How can an antibody grip a surface where acidic, basic and greasy side chains lie close together? The site here, on a cytosolic fatty-acid binding domain protein from Paragonimus, mixes all three across strands, loops and a little helix. A binder has to suit neighbouring charges of opposite sign and replace the water it strips from exposed backbone.

The target sequence is MSKFVGKWSLVKSENYEKLLERLGTARTARRLSAATNQDITIAMPEPDRMSIISECSLGRLERTFTLGEEFEYEDTDGVRVLALIKLEEPHKLVETQHRANTDLLIIRELRKDRMIMTVDYGEVRCVREYERQ

The starting antibody Fv is VH: EVQLQESGPSLVKPSQTLSLTCSVTGDSINRFGWSWIRKFPGNKLEYMGYISRWLVTNYHPSLKSRISITRDTSKNQHYLQLSSVTTEDTATYYCANRSGTYWGEGTLVTVSA VL: DIVLTQSPATLSVTPGDSVSLSCRASQSVRIFLHWYQQKSHESPRLLIKYIKIRDSGIPSRFSGSGSGTDFTLSINSVETEDFGMYFCQQDATYAETFGGGTKLEIK

A model of the two together, with the target as the first chain:
Amino acid sequence: MSKFVGKWSLVKSENYEKLLERLGTARTARRLSAATNQDITIAMPEPDRMSIISECSLGRLERTFTLGEEFEYEDTDGVRVLALIKLEEPHKLVETQHRANTDLLIIRELRKDRMIMTVDYGEVRCVREYERQ
Amino acid sequence: EVQLQESGPSLVKPSQTLSLTCSVTGDSINRFGWSWIRKFPGNKLEYMGYISRWLVTNYHPSLKSRISITRDTSKNQHYLQLSSVTTEDTATYYCANRSGTYWGEGTLVTVSA
Amino acid sequence: DIVLTQSPATLSVTPGDSVSLSCRASQSVRIFLHWYQQKSHESPRLLIKYIKIRDSGIPSRFSGSGSGTDFTLSINSVETEDFGMYFCQQDATYAETFGGGTKLEIK
């Protein structure tokens, strides 16, 4: 069972509104999203299958995929995304997304009881920290 | 199996509002974003816009002042409204999910005095 | 708007022939180029997504290639059910657009 499996609560967020702006999210939605809490549930229904569920007061985004295989999903704003998620190390989950202008990179790293999510998109770096529930 | 069916008037007069319904069976409407596409005489396709699962809308710029896409989860339907129509809006109208894997059969709408 | 130019407008072939259909974008769409088939009196059918990924149930004789602005749909050994219209579509940039189409017809 991967150490990522479990429920995680957002405890710190830096530059999330700037990330959403770079992604093209409308101003009202950006401000609401930046002001809301977020929970993430990670599960592995099969050894090579993972699900990541992101929830906040604005809604829910569920993704189920095979590690190491590209998959598509529809983002909350309707943008179609082709993503690839790999478990590079037991404590490091790397996600790449093809986006309109350039690729988006997410690195999730486990550190003690925290999951540190670093998102790079163009010139913007967003860091969100989660603690295990 | 997910199935989509368009319904609405086949004839609309200029300056009126065209209203179409897409009925969805086989799955819940809130699992997908939904798009409207139309095909003009001469086989030209136009992507009119979509509504996302989180109700974010995106409309073709040429239609932005006249178009509305909405949904009703309790009826498992989504809707297109296009106001102030002209004869140039005569087309076959399709609903589809956002990824384009499910399409309705299409409904011909003629705009004529 | 991104303009997608498809060529040729019409392609006349005999079943068993292999063909290539072209789609050129007015600016880069990166990987966000998709192909649809539409036969007479039918709705569009997604064939290829993200340049080269076949949608579920699409026969392996269909394949896609290209990058950036120049894209190709290839059909190896055309079958009789393949005749109809083929459209490319991009969703890299708001607003999403379709190409003008290529008609694949029996010679």

H: and L: mark heavy- and light-chain residues, and unprefixed residues belong to the target. Numbering is sequential along each chain. All structures and binding effects here are computed, and none is measured. Each mutant is made from and compared with the working design, the best so far.

What happens when H:serine 52 to asparagine is combined with L:isoleucine 31 to alanine? Predicted affinity falls sharply. In the starting design, H:Ser52 hydrogen-bonds to the Thr76 backbone and rests against Asp77, while L:Ile31 touches Leu82 and His98. A larger polar group may crowd the first spot, and alanine may underfill the second. The model cannot place this mutant reliably, so its contacts are unknown.

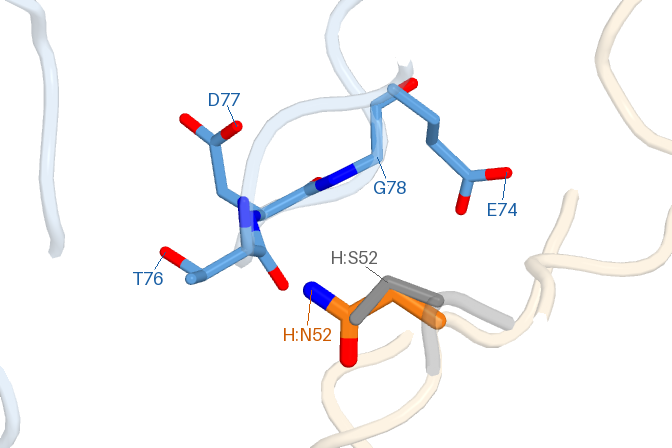
H:serine 52 to asparagine, overlaid on the earlier pose near Thr76 and Asp77, with the old side chain gray, the new one orange and target residues blue. Only one of the repeated predictions is pictured each time, with dashes for its possible hydrogen bonds; the text goes by what most predictions agree on, which may be fewer bonds.

How does H:serine 52 to phenylalanine fare with L:phenylalanine 32 to proline? The mutant is much less likely to bind, by the model. Phenylalanine lacks serine's hydroxyl, and proline replaces a ring that lies along His98, Arg99 and Ala100 while also restricting the backbone. Either could matter, but there is no dependable pose to check.

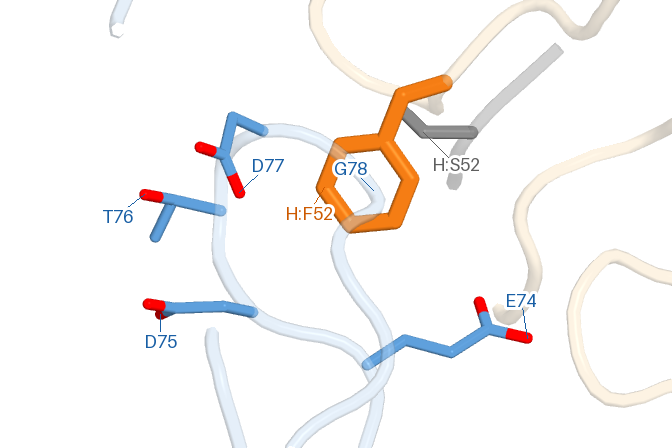
H:serine 52 to phenylalanine, beside Thr76, Asp77 and Gly78.

What about H:tryptophan 54 to glutamine with H:arginine 98 to leucine? The pair is predicted to be strongly deleterious. H:Trp54 covers Leu58, Gly59, Arg60 and Thr76, and bonds to the Arg60 backbone. H:Arg98 lies against Glu74 and Arg80, and bonds to the Gly78 backbone. Losing a broad ring and a long hydrogen-bond donor plausibly costs too much, though the mutant's placement is uncertain.

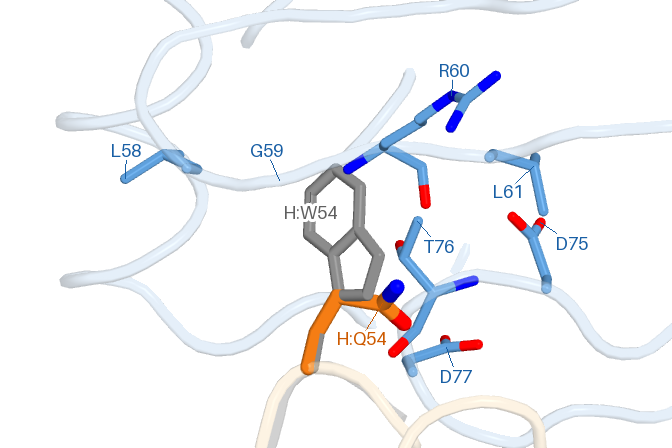
H:tryptophan 54 to glutamine, overlaid on the earlier pose near Leu58, Gly59, Arg60 and Thr76.

What comes of H:arginine 53 to isoleucine with H:tryptophan 54 to phenylalanine? Predicted affinity rises, and this becomes the working design. H:Ile53 leans against Glu74, where arginine bonded to the backbone. H:Phe54 gives up the Arg60 hydrogen bond but covers the same residues as tryptophan, and H:Val56 now reaches Thr28. A snugger nonpolar fit may outweigh the lost bonds, although neither mutation can be credited alone.

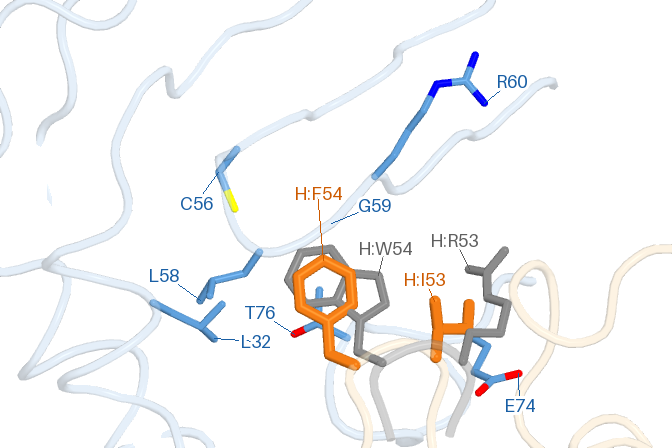
H:tryptophan 54 to phenylalanine and H:arginine 53 to isoleucine, with Leu58, Gly59, Arg60, Glu74 and Thr76.

How does the model treat H:arginine 98 to aspartate with L:phenylalanine 32 to methionine? Predicted binding is far weaker, and no trustworthy pose emerges. Aspartate might suit Arg80, but it brings negative charge toward Glu74 and may be too short to reach Gly78. Methionine stays nonpolar but lacks the flat face that met the loop around Arg99.

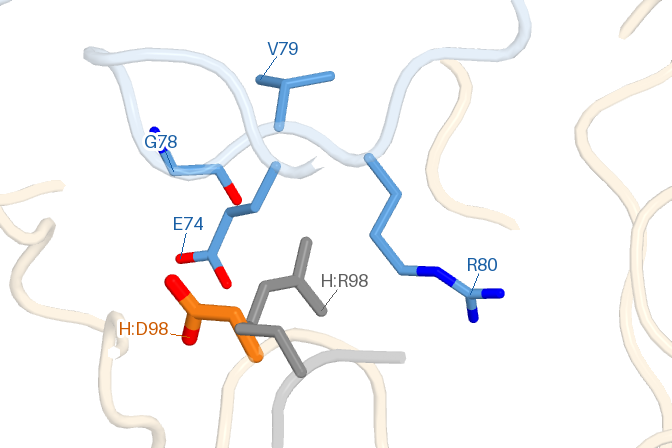
H:arginine 98 to aspartate, near Glu74, Gly78 and Arg80.

What if H:serine 52 to asparagine accompanies L:tyrosine 50 to leucine? Predicted affinity drops steeply. H:Asn52 bonds to Asp77 instead of the Thr76 backbone, while H:Ile53 and H:Val56 lose their contacts, suggesting a displaced loop. L:Leu50 touches Glu72, Arg80 and Leu82 but cannot make tyrosine's hydrogen bond to Glu72. A new bond from L:His34 to Arg80 evidently does not compensate.

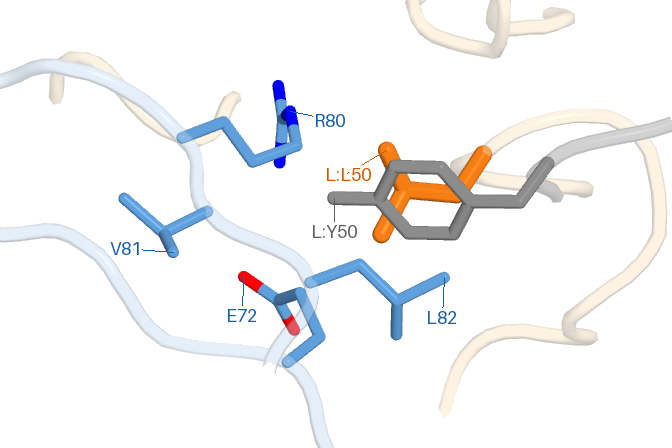
L:tyrosine 50 to leucine, near Glu72, Arg80 and Leu82.

What is the effect of H:arginine 98 to histidine with L:aspartate 91 to glutamate? The model finds binding much less likely. H:His98 keeps arginine's partners and adds a hydrogen bond to Glu74, and L:Glu91 preserves the salt bridge to Arg80. H:Ile53 does slip off Glu74, but the contacts hardly explain so large a loss.

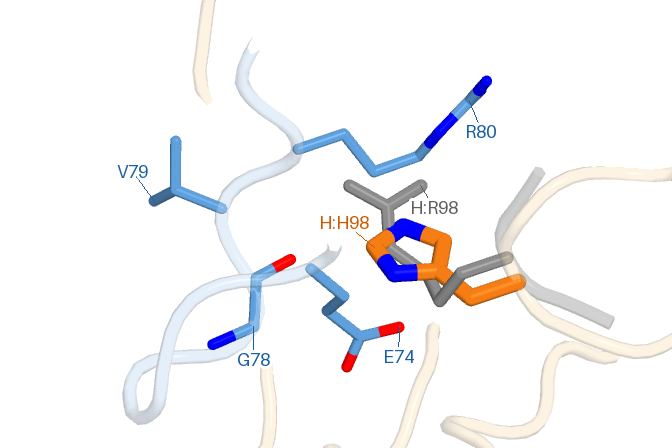
H:arginine 98 to histidine, among Glu74, Gly78 and Arg80.

And H:serine 99 to leucine with L:glutamate 96 to aspartate? These are predicted to be beneficial, and both enter the working design. Serine only grazed Glu72 and Arg80, whereas H:Leu99 nestles against both and bonds to Arg80 through its backbone. Leucine probably exploits the carbon stems of these charged residues. Elsewhere, H:Phe54 gains contact with Cys56 and backbone hydrogen bonds to Arg31 and Thr76. L:96 has no lasting target contact in either form, but an indirect contribution remains possible.

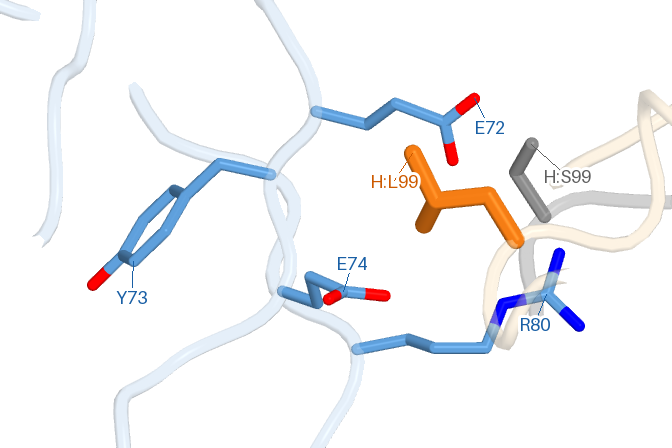
H:serine 99 to leucine, beside Glu72 and Arg80.

Where do L:arginine 30 to lysine and L:aspartate 91 to phenylalanine lead? Predicted binding is weaker. L:Arg30 bonds to the backbones of Arg99 and Thr102 and forms a salt bridge with Asp103. Lysine only brushes this loop, suggesting that arginine's forked tip matters beyond its charge. L:Phe91 still touches Arg80 but cannot pair with its charge, and H:Phe54 loses part of its hold.

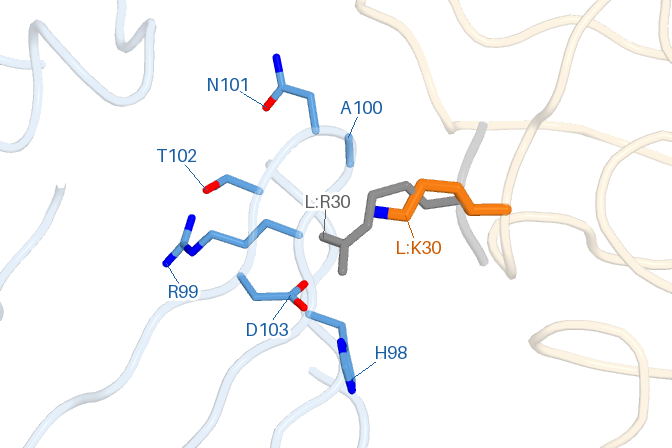
L:arginine 30 to lysine, near Arg99, Thr102 and Asp103.

How does H:serine 52 to alanine do alongside L:aspartate 91 to phenylalanine? Predicted affinity falls a long way. Alanine stays against Asp77 without bonding to Thr76, and the L:91 salt bridge is again missing. H:Ile53 picks up a backbone bond to Thr76, but H:Phe54 lets go of Arg31, Leu32 and Gly59. Removing polar anchors from both chains may unsettle the fit.

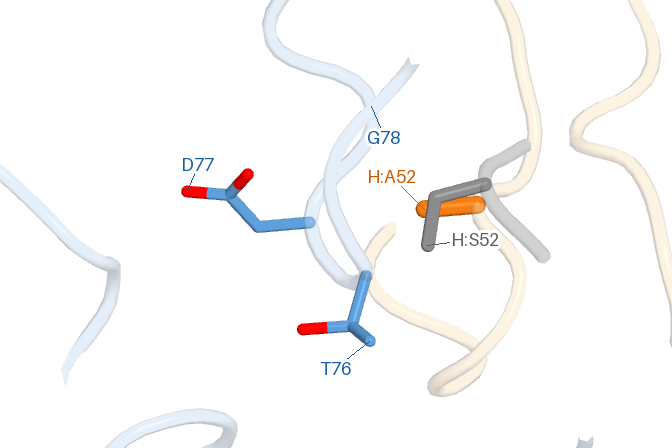
H:serine 52 to alanine, beside Thr76, Asp77 and Gly78.

What follows from H:serine 52 to alanine with L:isoleucine 53 to arginine? The combination is predicted to be highly deleterious. L:Ile53 only skimmed Leu82, while arginine settles against it and adds a salt bridge and a hydrogen bond with Glu70. However, the H:52 bond to Thr76 disappears, and H:Phe54 loses Arg31, Leu32 and Arg60. The new charge pair at the edge apparently cannot offset these losses.

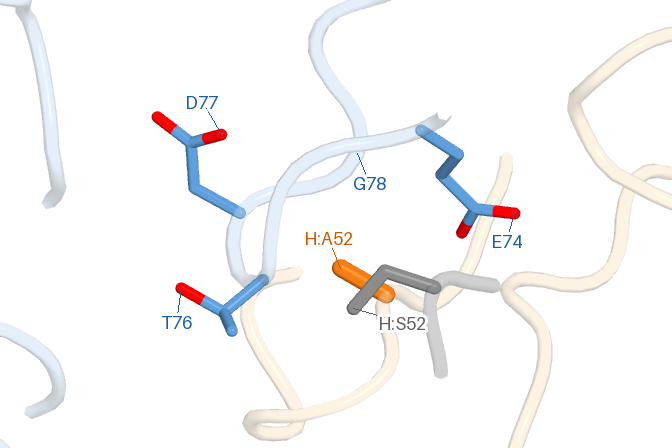
H:serine 52 to alanine, with Glu74, Thr76 and Asp77.

What does H:arginine 31 to serine do together with L:aspartate 91 to phenylalanine? The mutant is less likely to bind, by the model. H:31 gives up only a faint contact with Glu62. Arg80 loses its salt bridge to L:91 and its bond to H:Leu99, but finds L:Gln89 and L:Asp96 instead. This rearrangement suggests that Arg80 needs polar partners, and that the substitutes may serve it less well.

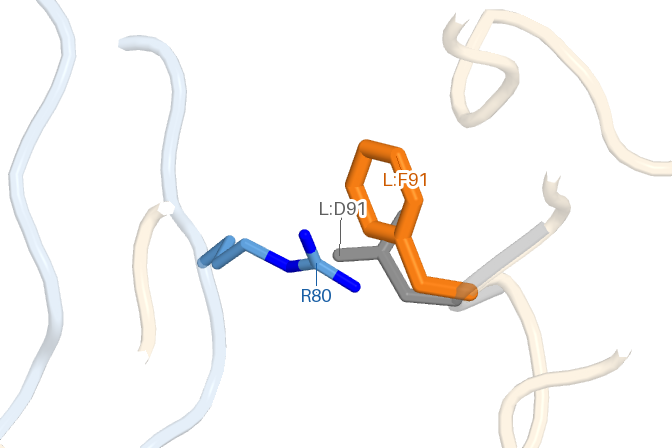
L:aspartate 91 to phenylalanine, next to Arg80.

What about pairing H:serine 52 to alanine with H:valine 56 to asparagine? Predicted affinity declines. H:Asn56 trades valine's Thr28 contact for Ala29 and bonds to the Asp77 backbone. The H:52 bond to Thr76 is gone, and H:Ile53 and H:Phe54 shed contacts. The loss is milder than in the other H:Ala52 mutants, perhaps because asparagine supplies a replacement bond nearby.

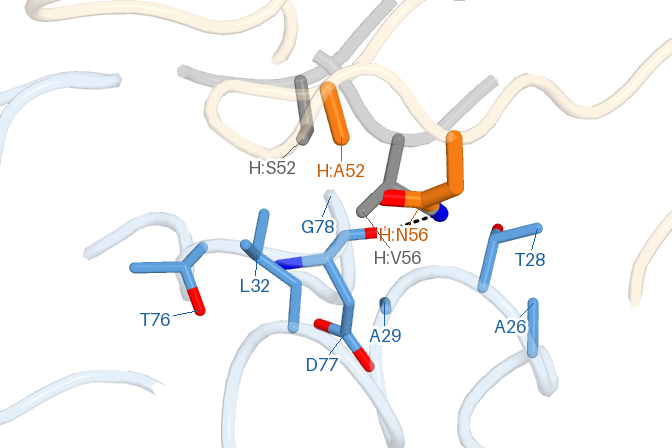
H:valine 56 to asparagine and H:serine 52 to alanine, near Thr28, Ala29, Thr76 and Asp77.

How do H:phenylalanine 32 to aspartate and L:tyrosine 50 to glycine affect the complex? Predicted binding is much weaker. H:Phe32 made only glancing contact with Glu74, and aspartate sets a like charge beside it. L:Gly50 bonds to Glu72 through its backbone but has no ring to cover Glu72 and Leu82. Repulsion and lost surface probably both contribute.

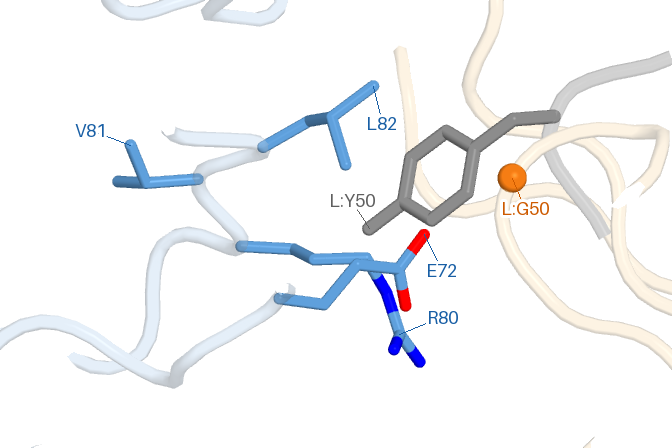
L:tyrosine 50 to glycine, near Glu72 and Leu82.

What happens with H:arginine 31 to leucine and H:leucine 55 to phenylalanine? The pair is predicted to be deleterious. H:31 remains in marginal contact with Glu62, and H:55 loses its light touch on the target's Arg31. Those differences explain little. The effect may be indirect, since neighbouring H:Phe54 parts from Arg31, Leu32 and Arg60.

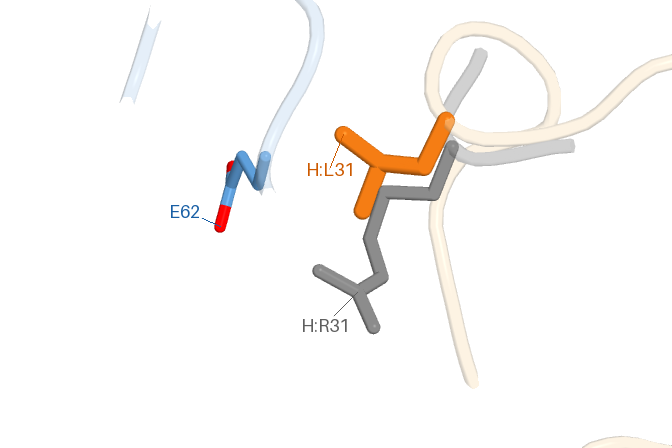
H:arginine 31 to leucine, near Glu62.

What is the result of H:tyrosine 50 to arginine with H:leucine 99 to isoleucine? Predicted affinity falls. H:Arg50 keeps the Gly78 contact but loses tyrosine's bond to the Asp77 backbone. H:Ile99 still touches Arg80, without leucine's backbone bond or its contact with Glu72. Branching nearer the backbone may give it the wrong shape for this spot.

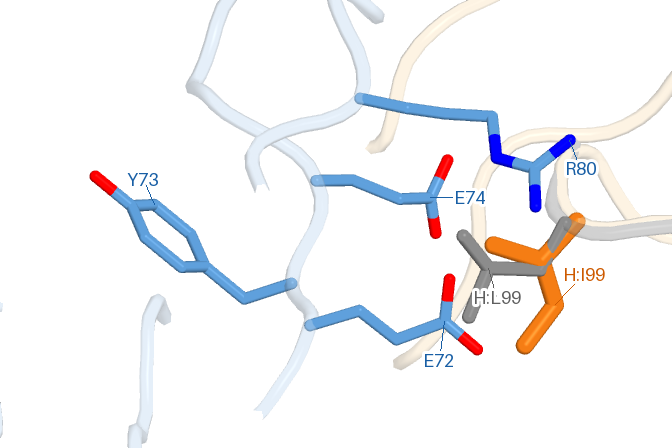
H:leucine 99 to isoleucine, beside Glu72 and Arg80.

How does H:arginine 98 to leucine fare with L:isoleucine 31 to threonine? By the model, binding becomes far less likely. H:Leu98 touches Glu74 and Gly78 and bonds to Arg80 through its backbone, but the hydrogen bond to Gly78 is lost. The smaller, more polar L:Thr31 leaves Leu82 and His98. H:Phe54 and L:Arg30 also lose hydrogen bonds, suggesting a loosening across both chains.

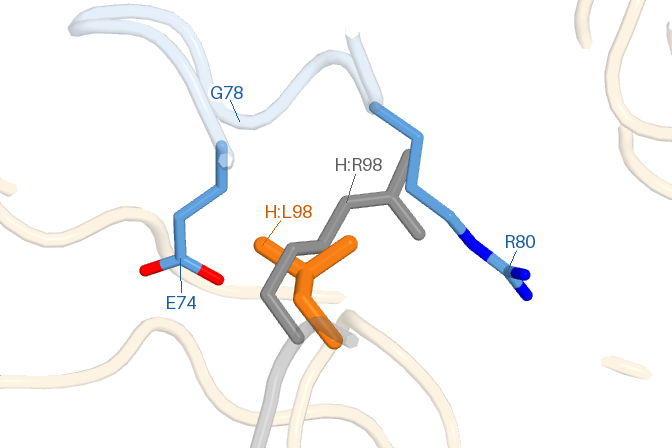
H:arginine 98 to leucine, among Glu74, Gly78 and Arg80.

The best design overall carries H:arginine 53 to isoleucine, H:tryptophan 54 to phenylalanine, H:serine 99 to leucine and L:glutamate 96 to aspartate. Its predicted binding is far stronger than the starting design's, and its interface is modelled with confidence.

Its sequence is VH: EVQLQESGPSLVKPSQTLSLTCSVTGDSINRFGWSWIRKFPGNKLEYMGYISIFLVTNYHPSLKSRISITRDTSKNQHYLQLSSVTTEDTATYYCANRLGTYWGEGTLVTVSA VL: DIVLTQSPATLSVTPGDSVSLSCRASQSVRIFLHWYQQKSHESPRLLIKYIKIRDSGIPSRFSGSGSGTDFTLSINSVETEDFGMYFCQQDATYADTFGGGTKLEIK

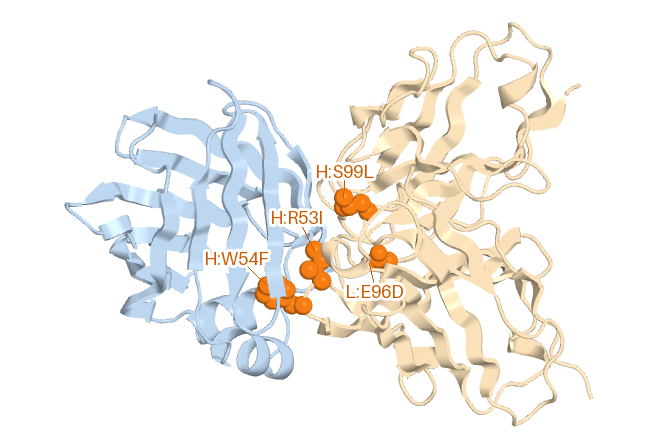
The whole final complex, with the target pale blue, the binder pale orange and side chains that differ from the start shown as orange spheres.

What does this target want from a binder? Because mutations come in pairs, preferences at single positions are inferences. The predictions favor nonpolar side chains of suitable shape: isoleucine at H:53 against Glu74, phenylalanine at H:54 over Leu58 to Arg60, and leucine at H:99 against Glu72 and Arg80. On the light chain, they favor keeping L:Ile31 by Leu82 and His98, and L:Phe32 along His98 to Ala100.

They also favor precisely placed polar groups. H:Ser52, H:Tyr50 and H:Arg98 bond to the backbone of Thr76, Asp77 and Gly78, respectively. L:Tyr50 both covers Glu72 and bonds to it, L:Asp91 pairs with Arg80, and L:Arg30 holds the loop from Arg99 to Asp103.

The predictions disfavor replacing H:Ser52 or H:Arg98, removing the ring at L:50 or the charge at L:91, and adding acids near Glu74. Even similar-looking swaps, such as lysine for arginine or isoleucine for leucine, lose modelled contacts here.